The target was Legumin type B-like.

Target sequence: METDLSPKLAKKVYGGDGGAYYAWCPEELPMLRQGNIGAAKLALEKNGFALPRYSDSAKVAYVLQGSGVAGVVLPEKEEKVVAIKKGDAIALPFGVVTWWYNKEDTELVVLFLGDTKTGHKAGSFTDFYLTGSNGIWRCARY

Starting nanobody, numbered sequentially along the chain: DVQLVESGGGLVQPGGSLRLSCAASESSFSKYTMAWYRQGPGEQRELVAVILSDGNAGYADSVKGRFTISRDNAKNMVYLLMSNLRPEDTAVYYCNRIQASPWGQGTQVTVSS

Modelled complex:
């Protein structure tokens, strides 16, 4: 079988002063395409704010490291703002909008795993930014 | 269930300043991240600034260093102090929580020589 099975690091997709968003790509990990598995990781430094987004795939978000705050907006529902910490999982169904904020010194690392069977590209999440742009901002005292 | 009323817009020359205000009608205001958005002619609404419940603020690169978001939780007010305004800042400005409805009417800012 010609498929490359070597483990790979996630590649940076976008970032800013407050952190970065990474994804494992089906071009480098062909079994993601074959299994319809999306995998991505958000890493936020202190005061990092990941802008609101939603996805073409349902995901589980799992907190690998640190703690922080997540905003979760279900379709036609009020925003829920929840504290999150290492070991927590959040289910993110289709159409949910999320934003993420790390107010602590320890880097917040969140893993996203999901089924891409109904998404735009097998093995990859397609994310949409309702505010017109992606980004991870570094917040500071006003 | 929260009503938002934006005010303070107007016509200003490049390099000028304006202070926008946002009044919120409900007491739960202080626990939410609040934001200013803007929508220029023929453009999609974009996020300009956020202020977290802890008072930390973040800004889009296009306005960083020129705009300052602030909040007064006792008065349920959010403000946007805009300085050194440019024609590109022309837009209707809205305040809201992150990705919530409904939206207010907004306040028009026009920067023109």
């Amino acid at each position: 079988m010609e498929t490359d099975l070597s483990p790979k690091l996630a590649k940076k997709v976008y970032g800013g002063d407050g952190g970065a968003y990474y994804a494992w790509c089906p071009e480098e990990l062909p079994m993601l395409r074959q299994g319809n598995i999306g995998a991505a990781k958000l890493a936020l430094e202190k005061n990092g704010f990941a802008l609101p987004r939603y996805s073409d795939s349902a995901k589980v978000a799992y907190v690998l490291q640190g703690s922080g705050v997540a905003g979760v907006v279900l379709p036609e529902k009020e925003e829920k703002v929840v504290a999150i910490k290492k070991g927590d999982a959040i289910a993110l169904p289709f159409g949910v909008v999320t934003w993420w904020y790390n107010k602590e010194d320890t880097e917040l690392v969140v893993l996203f795993l999901g089924d891409t069977k109904t998404g735009h590209k097998a093995g990859s999440f397609t994310d949409f930014y309702l505010t017109g742009s992606n980004g991870i901002w570094r917040c500071a005292r006003y | 269930d929260v009503q938002l009323v934006e005010s303070g817009g107007g016509l200003v020359q490049p390099g000028g300043s304006l202070r926008l205000s946002c009044a919120a009608s409900e007491s739960s205001f202080s626990k939410y991240t609040m934001a200013w958005y803007r929508q220029g002619p023929g453009e999609q609404r974009e996020l300009v600034a956020v202020i977290l419940s802890d008072g930390n603020a973040g800004y889009a690169d296009s306005v960083k260093g020129r705009f300052t978001i602030s909040r007064d939780n006792a008065k349920n007010m959010v403000y946007l102090l805009m300085s050194n305004l440019r024609p590109e800042d022309t837009a209707v400005y809205y305040c809201n929580r992150i990705q919530a409805s409904p939206w207010g009417q907004g306040t028009q800012v026009t920067v023109s020589s």

All structures and outcomes here were predicted by a model, not measured, and real binding may differ.

The first candidate combined L52W in CDR2 with Q99F in CDR3. The binder's Leu52 had rested against the target's Phe49, Tyr101 and Cys139, and its Gln99 against the target's Val97 and Leu130. The pair was superior by the score and became the current lead. Both rings kept the old contacts, with Trp52 also reaching target Trp99, and Phe99 adding target Val73 and a backbone hydrogen bond to Glu79. Larger aromatics probably covered this hydrophobic surface more fully, though neither was tested alone.

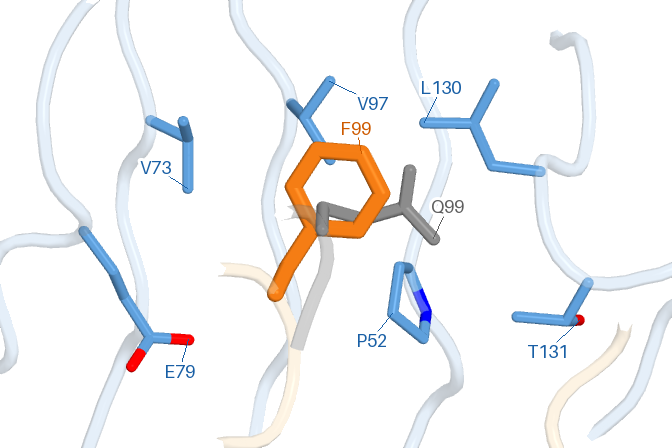
Q99F is shown near Val73, Val97 and Leu130, with the old side chain gray, the new one orange and target residues blue. These views use one predicted model apiece and draw its polar contacts as dashes; the text follows the consensus of the predictions, so the two can differ.

Next came A57R and I98L. Binder Ala57 had shared a backbone hydrogen bond with target Ala140, while Ile98 lay against the target's Phe49 and Trp99. By the score, this candidate was inferior. Those contacts survived and Arg57 gained one with target Tyr142, so the contacts did not explain the decline.

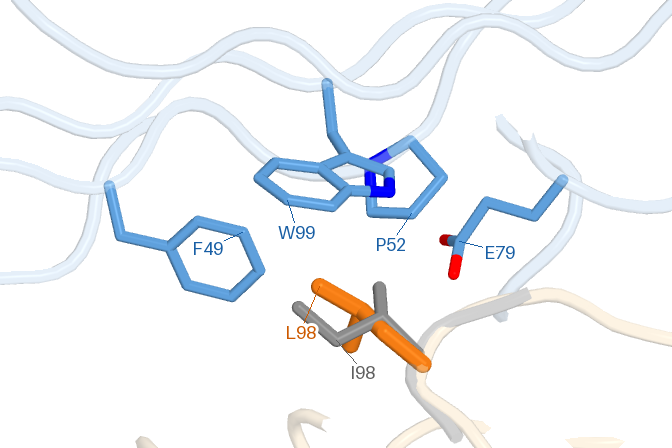
I98L is shown beside target Phe49 and Trp99.

W52I and A57N replaced the tryptophan spanning the target's Phe49, Trp99, Tyr101 and Cys139, along with the alanine bonded to its Ala140. The result was inferior to the current lead. Asn57 reached target Tyr142, but Ile52 lost target Phe49 and Trp99, suggesting that isoleucine was too small to stand in for the indole ring.

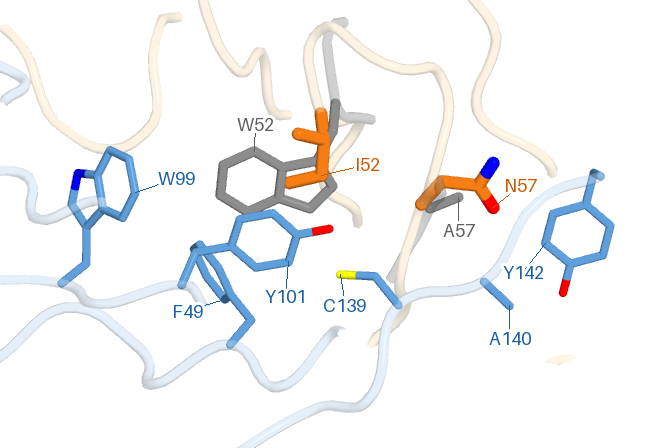
W52I and A57N are shown with target Phe49, Trp99, Ala140 and Tyr142.

Another candidate paired W52I with N56D, changing an asparagine that had hydrogen-bonded to the target's Asn47, Tyr101 and Arg141 backbone. It scored as inferior. Asp56 formed salt bridges with target Lys103 and Arg141 but gave up Asn47, and Ile52 missed target Trp99 and Cys139. The new charge pairs apparently could not make up for the losses.

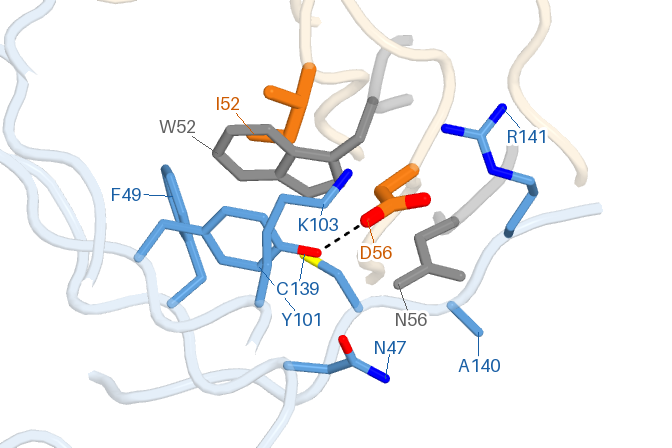
N56D and W52I are shown with target Asn47, Tyr101, Lys103 and Arg141.

W52I was then joined by G58S, at a binder glycine that had only grazed the target's Trp137 and Cys139. This combination was far inferior, and the model could not place the binder reliably. Because earlier Ile52 candidates had kept a defined pose, suspicion fell on the serine.

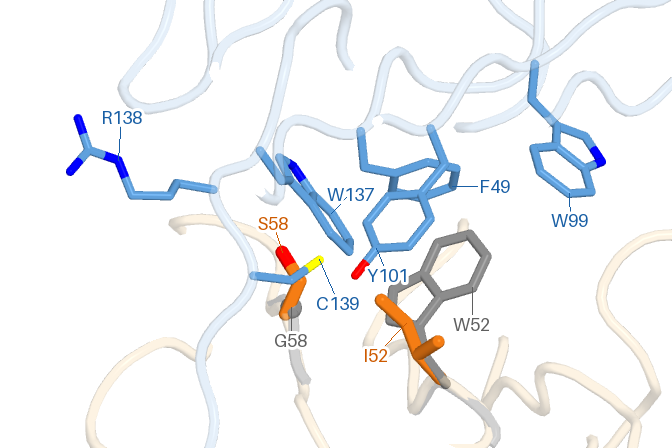
W52I and G58S are overlaid on the earlier pose near target Phe49, Trp137 and Cys139.

W52Y and D54S put a different ring against the target's aromatic patch and replaced an aspartate that had formed a salt bridge with target Lys103. The candidate proved far inferior by the score. With no dependable pose to inspect, the cause could have been the smaller ring, the missing charge or both.

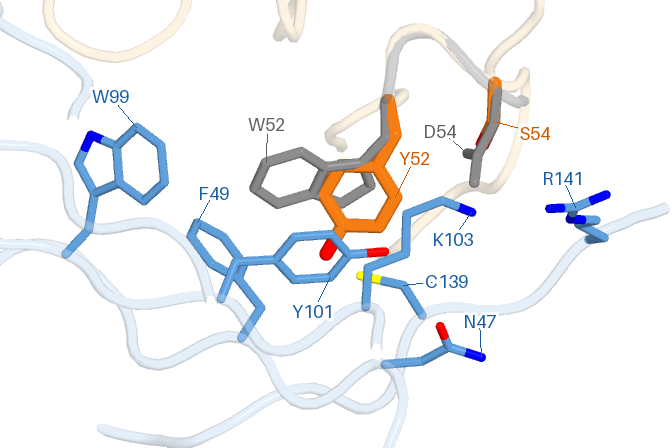
W52Y and D54S are overlaid on the earlier pose near target Trp99, Tyr101 and Lys103.

G58A and I98R altered the glycine beside target Trp137 and Cys139 and the isoleucine on target Phe49 and Trp99. Together they were far inferior. Ala58 pressed more closely on its neighbors, while Arg98 left the aromatic rings for a salt bridge with target Glu79. Giving up hydrophobic cover for a charge pair was probably a poor trade.

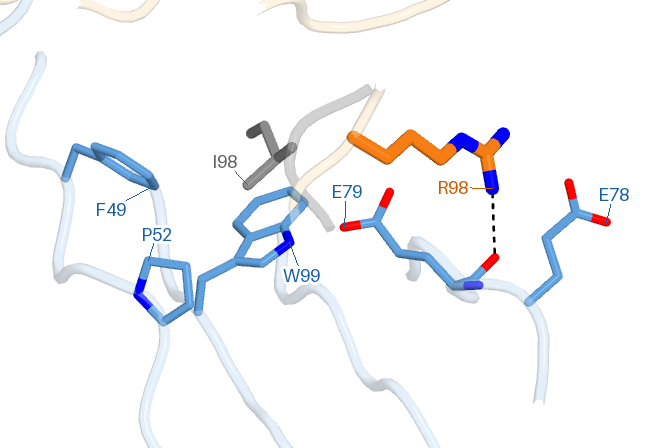
I98R is shown with target Phe49, Glu79 and Trp99.

A100R and S101W changed two CDR3 residues that had made no lasting contact with the target. The score rated this candidate superior, and it became the current lead, retaining Trp52 and Phe99. Arg100 still had no stable partner, and Trp101 merely brushed target Glu76. Elsewhere, the binder's framework residues Gln44, Arg45 and Leu47 gained hydrogen bonds to the target backbone at Tyr129, Gly132 and Thr131, respectively. The benefit may therefore have been indirect, through how the nanobody sat.

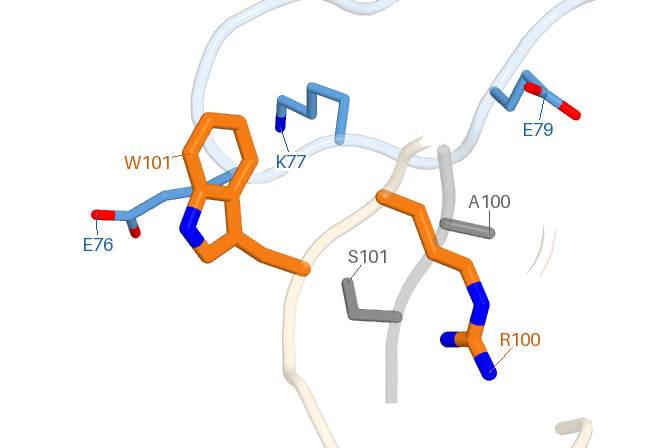
S101W and A100R are shown near target Glu76, Lys77 and Glu79.

G55Q and G58V gave side chains to two CDR2 glycines, one lightly touching target Ala140 and Arg141, the other target Trp137 and Cys139. The outcome was far inferior, with no trustworthy placement of the binder. Glycine permits close approaches and unusual backbone angles, and the loop may have needed either.

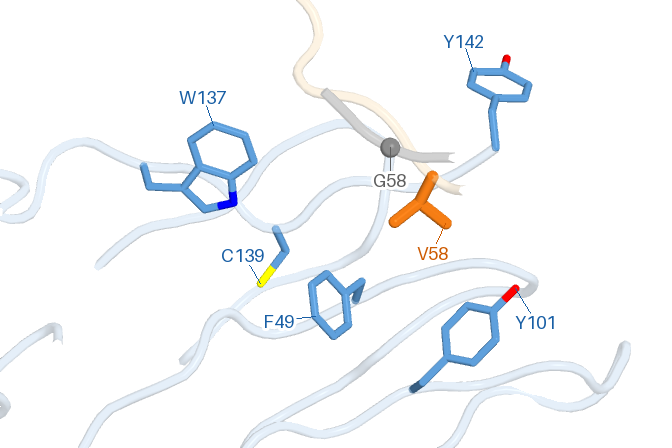
G58V is shown with target Phe49, Trp137 and Cys139.

In the next candidate, D54E accompanied G58P. Binder Asp54 had paired with target Lys103 and bonded through its backbone to target Arg141, while Gly58 sat by target Trp137. By the score it was far inferior. Pro58 contacted the target's Phe49, Trp137 and Cys139, but the binder shifted, Glu54 lost its partners and the recently gained framework bonds disappeared. Rigid proline may have reshaped this stretch of backbone.

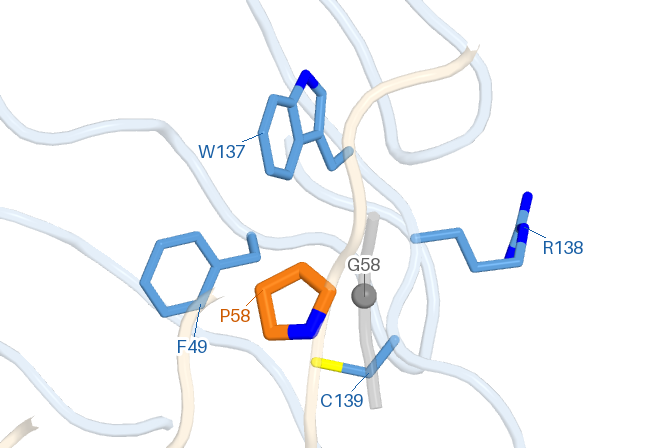
G58P is shown beside target Phe49, Trp137 and Cys139.

I98P and F99L changed CDR3, where Ile98 had touched target Phe49, Pro52 and Trp99, and Phe99 had touched target Pro52, Val97 and Leu130. This pair was far inferior to the current lead. Pro98 held only target Trp99, Leu99 found new neighbors but lost target Leu130, and the bonds from binder Gln44 and Arg45 vanished. Less cover on Phe49 and a looser framework plausibly contributed.

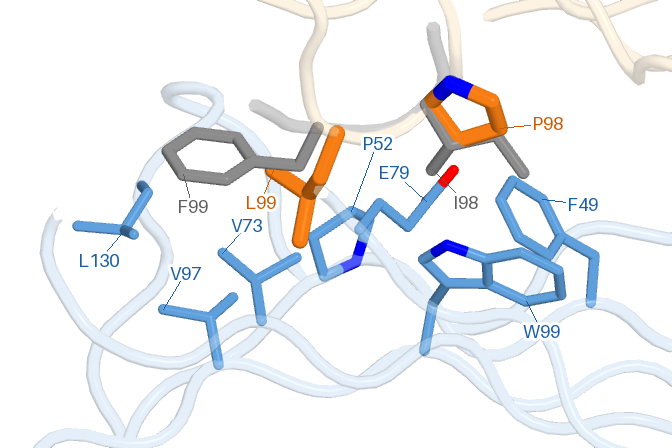
F99L and I98P are shown with target Phe49, Val97, Trp99 and Leu130.

D54V and G55A made nonpolar substitutions at the aspartate paired with target Lys103 and the glycine skimming target Ala140 and Arg141. They came out far inferior. Ala55 gained a backbone hydrogen bond with target Tyr142, but Val54 made no persistent contact and binder Gln44 lost its bond. A branched, greasy residue seemed ill suited to this polar edge.

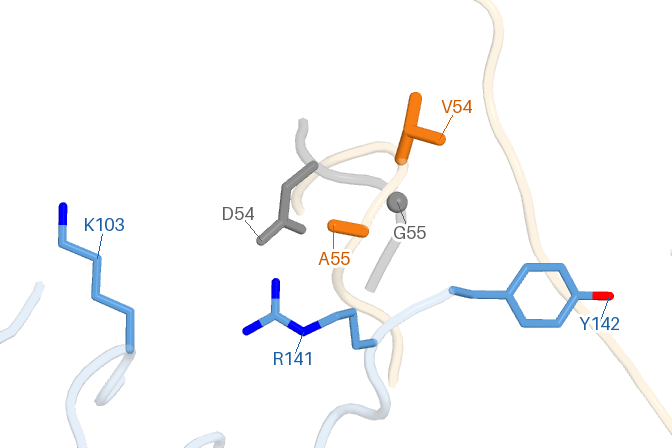
G55A and D54V are shown near target Lys103, Arg141 and Tyr142.

D54E and I98Y lengthened the acid facing target Lys103 and enlarged the residue on target Phe49, Pro52 and Trp99. The score placed the candidate as far inferior. Both new residues kept their predecessors' contacts, yet binder Gln44, Arg45 and Asn56 lost hydrogen bonds. The extra bulk may have disturbed the fit elsewhere.

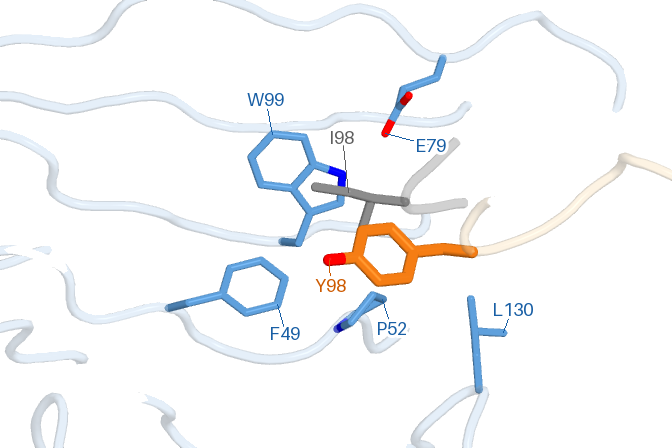
I98Y is shown against target Phe49, Pro52 and Trp99.

D54G and G55N removed the side chain that met target Lys103 and added one near target Ala140 and Arg141. This candidate was inferior. Gly54 preserved the backbone bond to target Arg141, and Asn55 made only glancing contacts, leaving the missing salt bridge as a plausible cost.

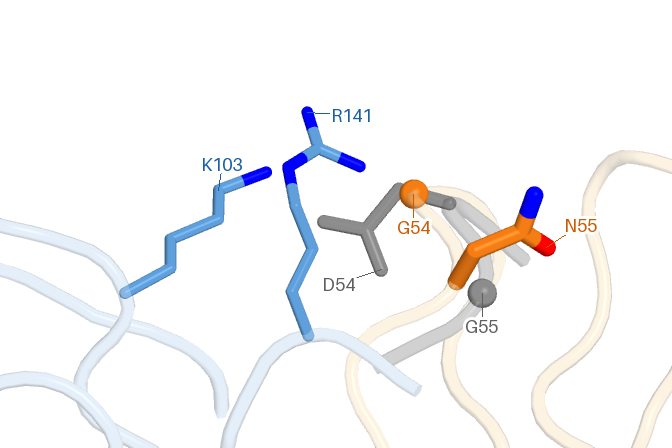
D54G and G55N are shown with target Lys103 and Arg141.

G58S was next combined with W101G. Binder Gly58 had been in light contact with target Trp137 and Cys139, and binder Trp101 with target Glu76. The pair was far inferior by the score and yielded no reliable pose. Every candidate that replaced Gly58 had now fallen sharply, suggesting little room there, although each also carried a second substitution.

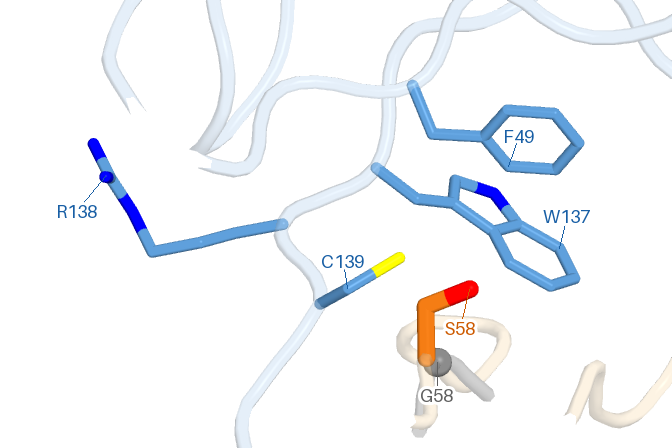
G58S is shown near target Trp137, Arg138 and Cys139.

V50M and I98W enlarged two hydrophobic binder residues, Val50 on target Phe49 and Trp137, and Ile98 on target Phe49, Pro52 and Trp99. The result was far inferior. Both kept their neighbors, but the framework bonds from Gln44 and Arg45 were lost despite new bonds in CDR2. As with tyrosine, a large ring at position 98 may have nudged the framework out of place.

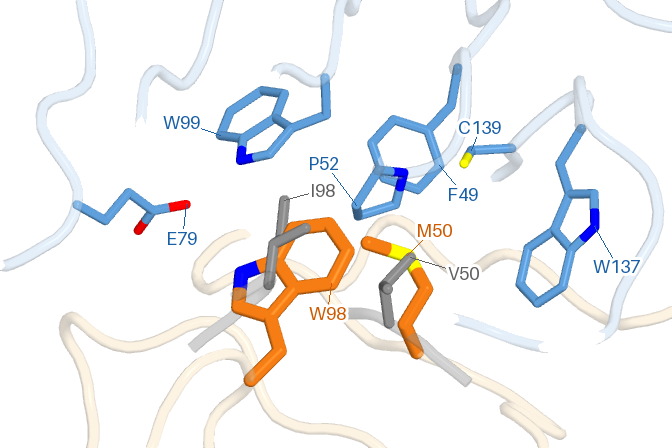
I98W and V50M are shown with target Phe49, Trp99 and Trp137.

T33S and A57M changed a CDR1 threonine with no regular target partner and the alanine that bonded to target Ala140 and leaned on Tyr142. This candidate was superior by the score and became the current lead. Met57 kept the backbone bond and lay against both Arg141 and Tyr142 of the target, while Ser33 stayed out of contact. In CDR3, Arg97 gained a salt bridge with target Glu78, Ile98 a backbone bond to target Glu79, and Trp101 a contact with target Val73. Methionine's flexible, nonpolar chain may have suited this spot better than the earlier arginine or asparagine, though its effect was not separated from that of T33S.

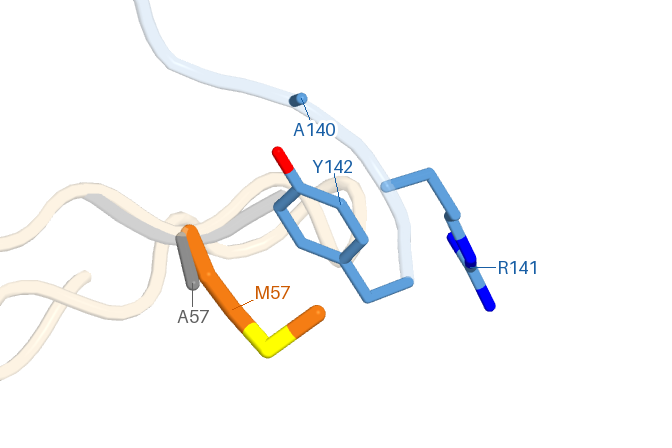
A57M is shown with target Ala140, Arg141 and Tyr142.

That candidate was the best overall, carrying T33S, L52W, A57M, Q99F, A100R and S101W. It was far superior to the start by the score, and its interface was predicted with confidence.

Final sequence: DVQLVESGGGLVQPGGSLRLSCAASESSFSKYSMAWYRQGPGEQRELVAVIWSDGNMGYADSVKGRFTISRDNAKNMVYLLMSNLRPEDTAVYYCNRIFRWPWGQGTQVTVSS

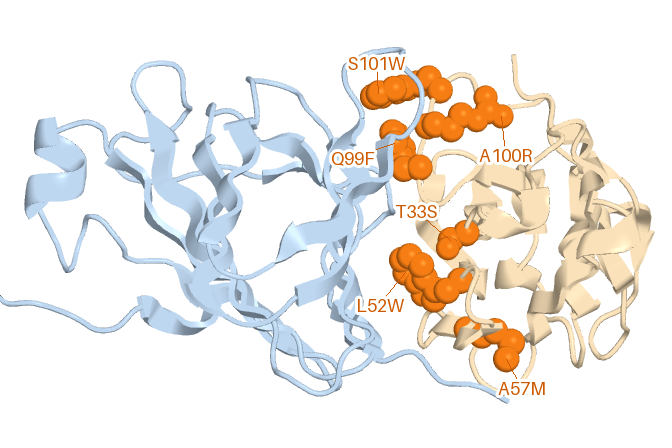
The final complex is shown with the target pale blue, the binder pale orange and the substituted side chains as orange spheres.

For this target, the predictions favored a hydrophobic center built around its Phe49 and Trp99. On the binder, that meant tryptophan at 52, with the moderately sized Val50 and Ile98 alongside, and aromatics at 99 and 101 covering the area around target Val97. At the edges they favored Asp54 and Asn56 for polar contacts near target Tyr101 and Arg141, methionine at 57 against target Tyr142, and Arg97 facing target Glu78 and Glu79. Framework residues 44, 45 and 47 completed the interface by bonding to the target's loop around Thr131.

The predictions disfavored candidates that replaced binder Gly55, Gly58 or Asp54, shrank Trp52, or exchanged Ile98, especially for a charge, a proline or a large ring. Since substitutions came in pairs, these preferences remain inferences, but a new local contact seldom paid off when the framework's hydrogen bonds were lost.